Designing a nanobody against a 2Fe-2S ferredoxin-type domain-containing protein

The target, from Pseudobdellovibrionaceae: MNFSFEGYPDLKFKEGETILEFAIRNQIPLNHSCGGNATCGTCRVLVTSNLEHLPERNEVEKEISEDRSFSEFERLACQLNCGPNLTVKLPD

The starting nanobody, numbered sequentially along its chain: QVQLQESGGGLVQAGGSLRLSCAASGSVSYVDKWGWYRQAPGKQREFVAISNSRSSYLAGSVKGRFTISRDNAKNTVYLQMNSLEPEDTAVYYCNVNVDLPEYWGQGTQVTVSA

Backbone model:
């Protein structure tokens, strides 16, 4: 099972790559006003795979998630690495 | 190992309602994450809704019209579709992640006439 970005099939991630880095490298139109430093919360993605193996939010992501009232399906792409069995999509 | 069966599709006039069901069977003890997707002919599969035991998230295009719910005792998830529009016409699929691999149903057709 591989990392999947819905709507952009057959793309492969690099080890250690964040979802934001993946999106930029593959020209996926993911918003990122703060350059990936997790200060603005614009690099939001929706996780559509099982959340069981997803790493916990770090302190910066927790603050933004609370401020923006993110559901548990919503993560910051700059703070989350690509990985196997992880599927994400652009938010509406 | 896991089989999913969607049901509840059909033909309905715009403004009408349908309730889709997705039942899981096979080698499952508990299914936590459920998803609904749809695909119109010639178009890419589109996200509709996702749910787990704590919360749900619906696509913006259906928010306020569709509701996702579940019956854990029956290993079944439901998609209540209200205020249907012709643009909602598609084959609707459910999926689950039980272990590592994703499982998908074969789909149920929803057709909304003007």
């Amino acid at each position: 099972m591989n990392f999947s970005f819905e709507g952009y099939p057959d793309l492969k991630f690099k080890e250690g790559e964040t979802i934001l880095e993946f999106a930029i490298r593959n020209q996926i139109p993911l918003n990122h006003s703060c350059g990936g430093n997790a200060t603005c919360g614009t690099c939001r993605v929706l996780v559509t795979s099982n959340l069981e193996h997803l790493p916990e939010r770090n302190e910066v992501e927790k603050e933004i998630s609370e401020d923006r009232s993110f559901s548990e399906f919503e993560r910051l792409a700059c703070q989350l690495n690509c990985g196997p069995n992880l599927t994400v999509k652009l938010p509406d | 190992q896991v089989q999913l069966q969607e049901s509840g599709g059909g033909l309905v006039q715009a403004g009408g309602s349908l309730r889709l069901s997705c039942a899981a069977s096979g080698s499952v003890s508990y299914v936590d994450k459920w998803g609904w997707y749809r695909q119109a002919p010639g178009k890419q599969r589109e996200f509709v809704a996702i749910s787990n035991s704590r919360s749900s998230y619906l696509a913006g295009s259906v928010k306020g019209r569709f509701t996702i719910s579940r019956d854990n005792a029956k290993n079944t998830v439901y998609l209540q579709m209200n205020s249907l529009e012709p643009e909602d016409t598609a084959v609707y699929y459910c999926n689950v992640n039980v272990d590592l691999p994703e499982y998908w149903g074969q789909g149920t057709q929803v057709t909304v006439s003007a």

All structures and outcomes here are computed predictions, not laboratory measurements.

Do Ile50Asn and Ser56Glu, both in the binder's CDR2, improve the fit to the target? No, predicted binding worsens. Ile50 rests against target Thr48 and Phe73, while Ser56 only grazes Phe73. The variant has no reliable pose, so its contacts are unknown. Polar groups may suit this aromatic patch poorly, but the two effects cannot be separated.

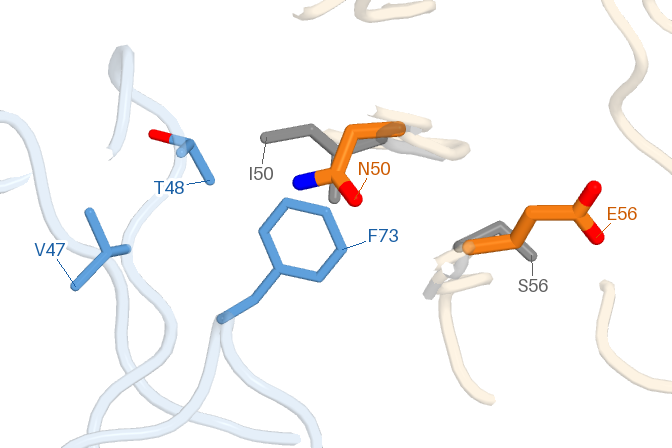
Ile50Asn and Ser56Glu overlaid on the earlier pose near target Thr48 and Phe73, with old side chains gray, new ones orange and target residues blue. These views use one predicted model apiece and draw its polar contacts as dashes; the text counts only contacts that most of the models share.

How do Ile50Arg in CDR2 and Glu102Asp in CDR3 affect recognition? Predicted recognition suffers, and the binder cannot be placed with confidence. Glu102 has no lasting target contact, so the likelier cause is putting a long, charged side chain where isoleucine meets target Thr48 and Phe73.

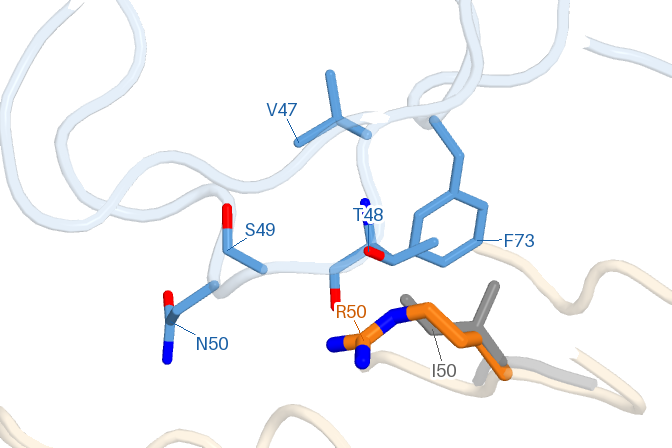
Ile50Arg overlaid on the earlier pose near target Thr48 and Phe73.

Does Asn97Tyr in CDR3 hurt binding? No, it is predicted to help, and this variant becomes the running best. Asparagine hardly reaches target Ser49 and Asn50, whereas tyrosine lies against both, probably because its broad ring fills the gap. Elsewhere, binder Asp32 gains packing and a hydrogen bond with target Asn50, and binder Lys33 settles against target Thr48 as Ile50 loses that contact.

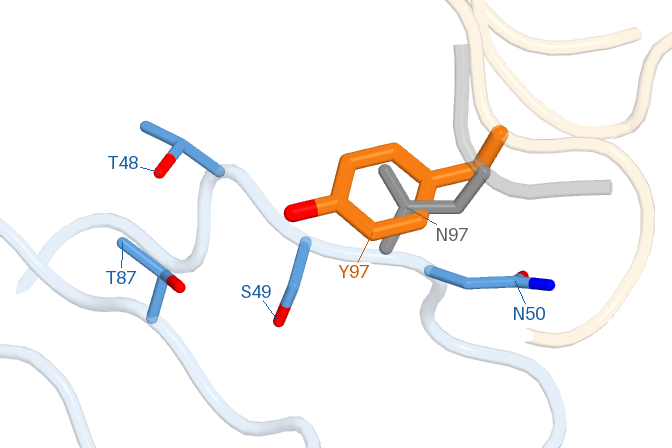
Asn97Tyr beside target Ser49 and Asn50.

True or false: Asp32Leu in CDR1 with Ile50Phe would boost affinity? False; predicted affinity falls sharply, and no dependable pose emerges. Leucine cannot make Asp32's hydrogen bond to target Asn50, and a rigid ring at binder position 50 may crowd target Phe73. Either could be responsible.

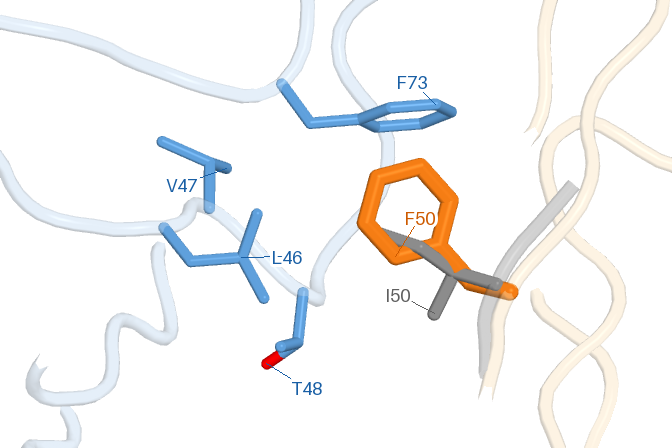
Ile50Phe overlaid on the earlier pose near target Leu46, Thr48 and Phe73.

Do Ile50Val and Asn52Gln in CDR2 raise binding? They don't; they lower predicted binding greatly and leave the pose uncertain. Both original residues lean on target Phe73, and binder Asn52 also hydrogen-bonds to target Glu72. Each substitution keeps the chemistry but changes the reach by one carbon, which suggests that length matters at one or both positions.

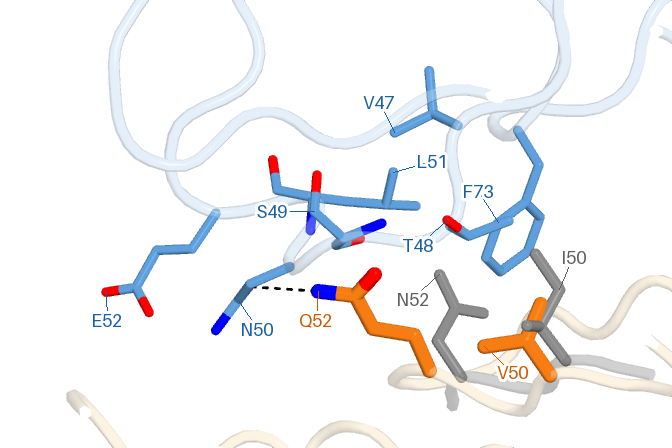
Ile50Val and Asn52Gln near target Thr48 and Phe73.

Do Tyr57Arg in CDR2 and Tyr97Phe improve complementarity? No, predicted binding becomes much worse, with no settled pose. Tyr57 covers target Leu46, Phe73 and Glu74; arginine could pair with the glutamate but gives up the aromatic face. Phenylalanine keeps the ring that meets target Ser49 and Asn50 but lacks its hydroxyl. The cost of each alone is unknown.

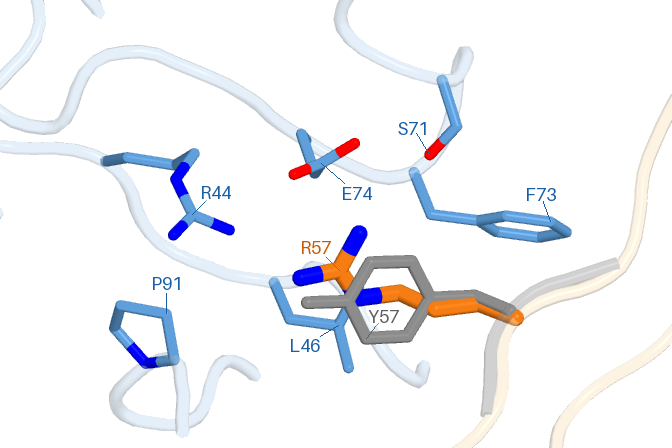
Tyr57Arg overlaid on the earlier pose near target Leu46, Phe73 and Glu74.

What does Ser51Val in CDR2 do to recognition? Predicted recognition suffers badly, and the binder's placement becomes unreliable. Serine only brushes target Phe73, so contacts do not explain the loss. A branched side chain may disturb the shape of CDR2.

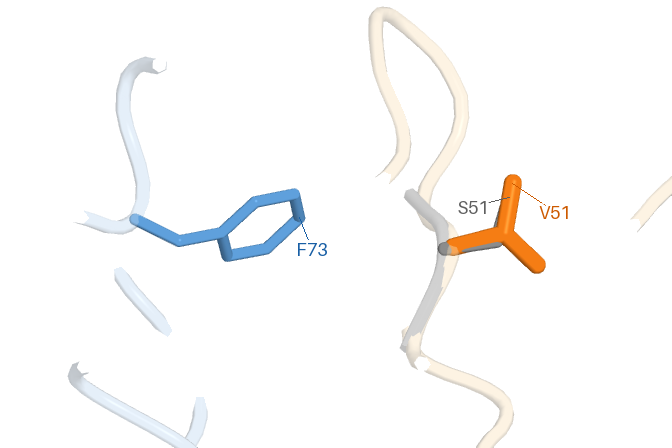
Ser51Val near target Phe73.

Would Arg54His in CDR2 with Tyr97Asp hurt binding? Yes, modelled binding suffers greatly, and no clear pose remains. Arg54 forms a salt bridge with target Glu72, which the shorter, mostly neutral histidine is unlikely to keep. Aspartate also removes the ring lying against target Ser49 and Asn50, so both substitutions plausibly cost something.

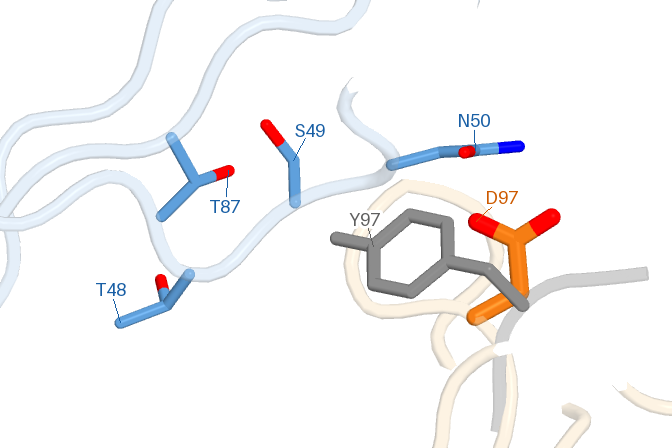
Tyr97Asp overlaid on the earlier pose near target Ser49 and Asn50.

True or false: Ile50Met would boost affinity? False; predicted affinity goes down. In the running best, isoleucine packs against target Phe73, while the methionine variant has no trustworthy pose. Both side chains are hydrophobic, so shape or flexibility may be the difficulty in these surroundings.

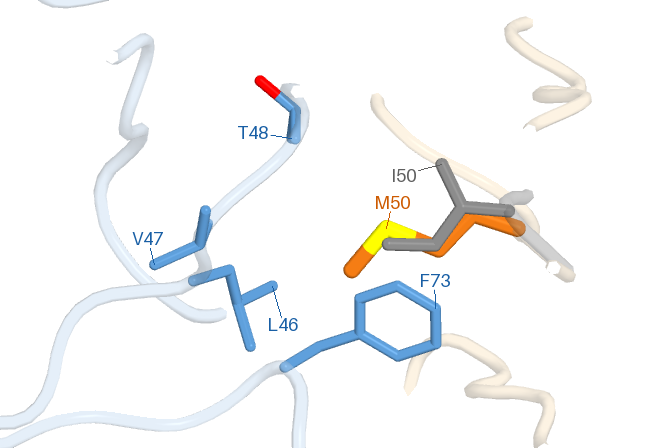
Ile50Met near target Leu46, Thr48 and Phe73.

Do Asp32Asn in CDR1 and Asp99Ser in CDR3 raise binding? They don't; predicted binding drops steeply, and the pose is unresolved. Asp32 hydrogen-bonds to target Asn50, while Asp99 bonds to target His53 and, through a backbone hydrogen bond, to Asn50. The replacements are polar but uncharged, and may hold this target loop less well.

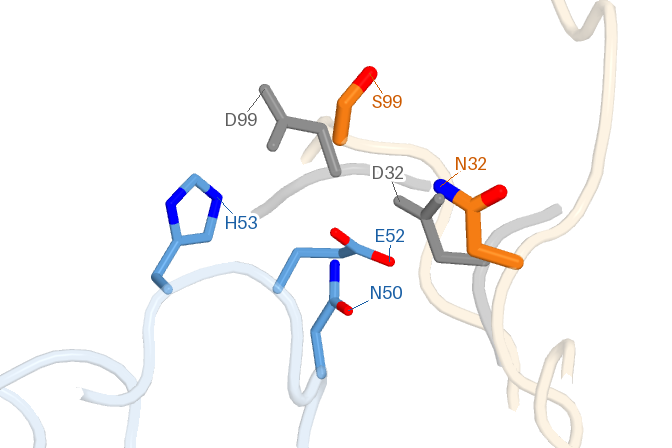
Asp32Asn and Asp99Ser overlaid on the earlier pose near target Asn50, Glu52 and His53.

Does Glu102Arg improve the fit? No, predicted binding worsens greatly, and the binder has no definite placement. Glu102 makes no persistent contact with the target, so the contacts offer no explanation. Reversing the charge might affect CDR3 indirectly.

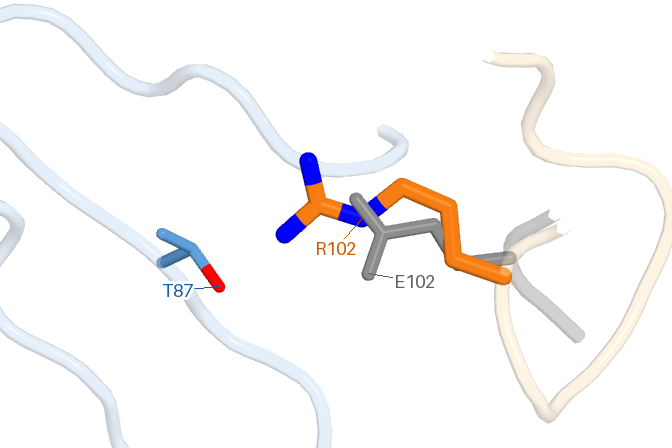
Glu102Arg overlaid on the earlier pose near target Thr87.

How do Ser51Pro and Arg54Lys affect recognition? Predicted recognition suffers heavily, with no reliable pose. Ser51 scarcely meets target Phe73, but proline could distort the CDR2 backbone. Lysine keeps the positive charge yet lacks the forked tip that arginine offers target Glu72. Neither can be blamed alone.

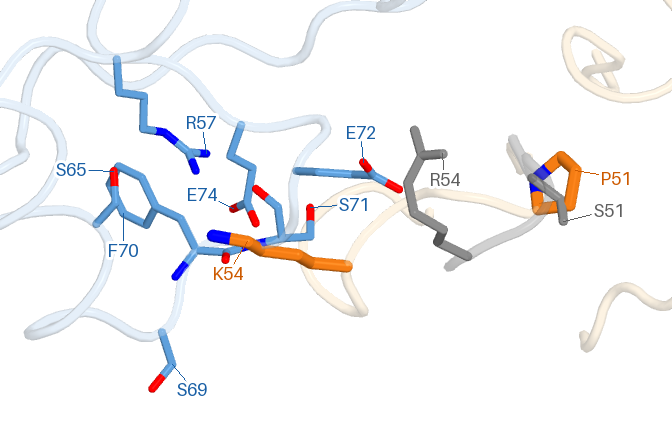
Ser51Pro and Arg54Lys overlaid on the earlier pose near target Ser71, Glu72 and Glu74.

Does Asp99Ser by itself hurt binding? Yes, predicted binding suffers, and the pose is again uncertain. Serine is probably too short to keep aspartate's hydrogen bond to target His53. The loss is smaller than when Asp32Asn accompanies it, suggesting that binder Asp32 contributes too.

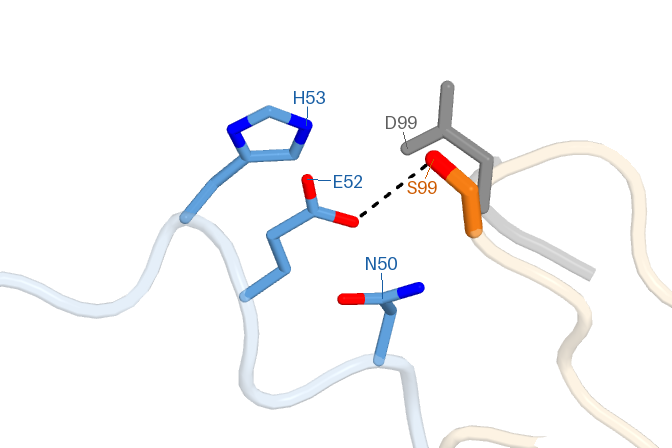
Asp99Ser near target Asn50 and His53.

True or false: Lys33Leu in CDR1 with Ala59Gly in CDR2 would boost affinity? True, predicted affinity goes up, and both join Tyr97 in the running best. Lysine packs against target Thr48 and Ser49 and hydrogen-bonds to their backbone. Leucine gives up those bonds and packs against Ser49 and Phe73, while binder Ile50 regains target Thr48. Position 59 only skims target Asp92 before and after. Hydrophobic contact with Phe73 is the likelier source of the gain, although Lys33Leu is not tested alone.

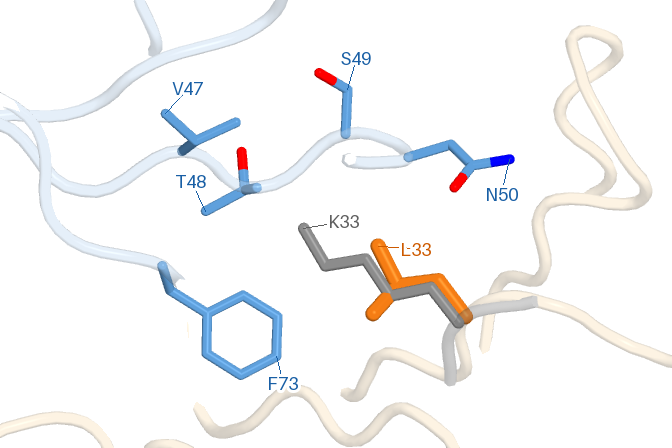
Lys33Leu beside target Thr48, Ser49 and Phe73.

Do Tyr30His in CDR1 and Ile50Met raise binding? They do in the prediction, and both are carried into the running best. Neither residue at binder position 30 holds a target contact. Methionine keeps isoleucine's contacts with target Thr48 and Phe73 and also reaches Leu46. Since the same substitution lowers predicted binding earlier, its value appears to depend on context: Leu33 may make room for it, or His30 or Gly59 may act indirectly.

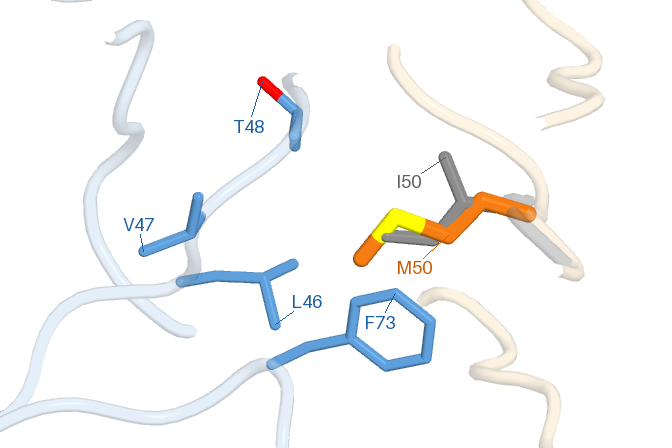
Ile50Met beside target Leu46, Thr48 and Phe73.

Does Ser51Val improve complementarity in this new setting? No, predicted binding worsens. Neither serine nor valine keeps contact with the target here, so the contacts leave the result unexplained. An effect on CDR2's own shape would fit both valine variants and the proline one.

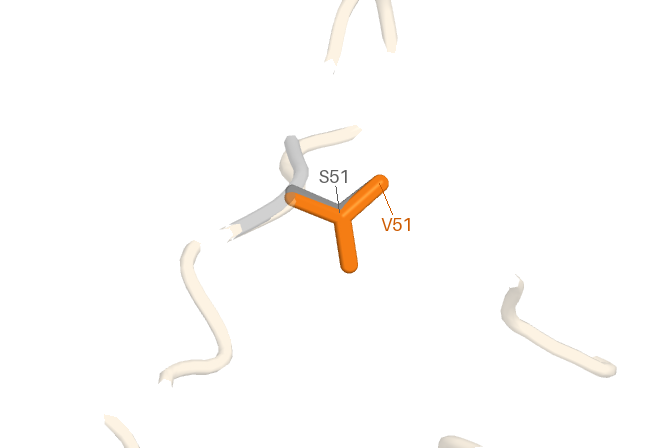
Ser51Val, with no target residue close enough to be drawn.

What do Met50Tyr and Asn52Trp do to recognition? Predicted recognition suffers severely, and no convincing pose is found. Met50 fits against target Leu46, Thr48 and Phe73, with binder Asn52 also touching Phe73 and hydrogen-bonding to target Glu72. Two large rings probably overfill this space, and tryptophan is unlikely to preserve that bond.

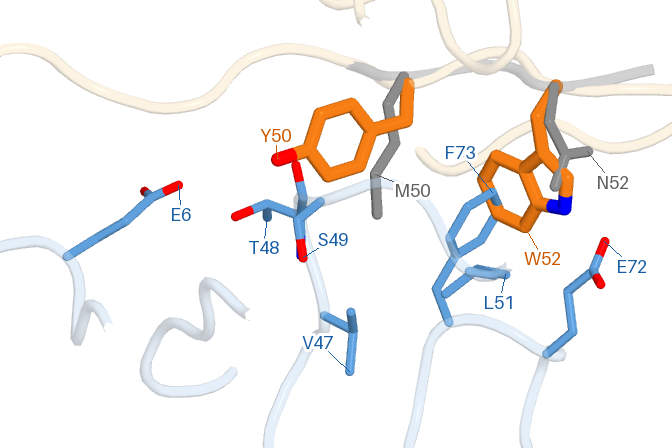
Met50Tyr and Asn52Trp overlaid on the earlier pose near target Thr48, Glu72 and Phe73.

The best design overall carries Tyr30His, Lys33Leu, Ile50Met, Ala59Gly and Asn97Tyr. Its predicted binding is far better than that of the starting design, though the modelled interface is only moderately certain.

Its sequence is: QVQLQESGGGLVQAGGSLRLSCAASGSVSHVDLWGWYRQAPGKQREFVAMSNSRSSYLGGSVKGRFTISRDNAKNTVYLQMNSLEPEDTAVYYCNVYVDLPEYWGQGTQVTVSA

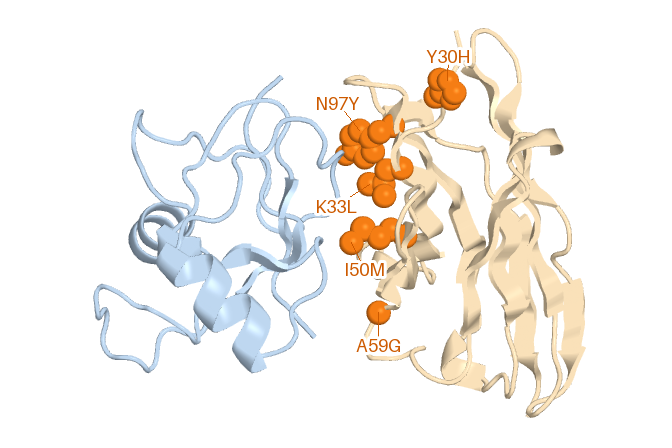
The final complex, with the target pale blue, the binder pale orange and the side chains that differ from the start as orange spheres.

The predictions favor closely fitted hydrophobic side chains over the target's Leu46, Thr48 and Phe73 patch. Binder Leu33, Met50 and Tyr57 supply them, along with framework Phe47, which is never varied. Methionine at position 50 is favored only in the company of the other retained substitutions. The target loop from Ser49 to His53 suits a ring at binder position 97 and aspartates at 32 and 99, although Asp32 ends up without its hydrogen bond and near the like charge of target Glu52. Target Glu72 takes hydrogen bonds from binder Asn52 and Ser55 and a salt bridge from Arg54, which also pairs with target Glu52. Framework Tyr37 and Gly60 add untested hydrogen bonds to target Glu6 and Asp92.

The predictions disfavor variants with polar, charged or aromatic residues at binder position 50, larger residues at 52, or replacements for Arg54, Tyr57 and Tyr97, though all of that evidence comes from paired substitutions. Single substitutions argue for keeping Asp99, and for avoiding valine at 51 and arginine at 102, even though those two positions hardly touch the target.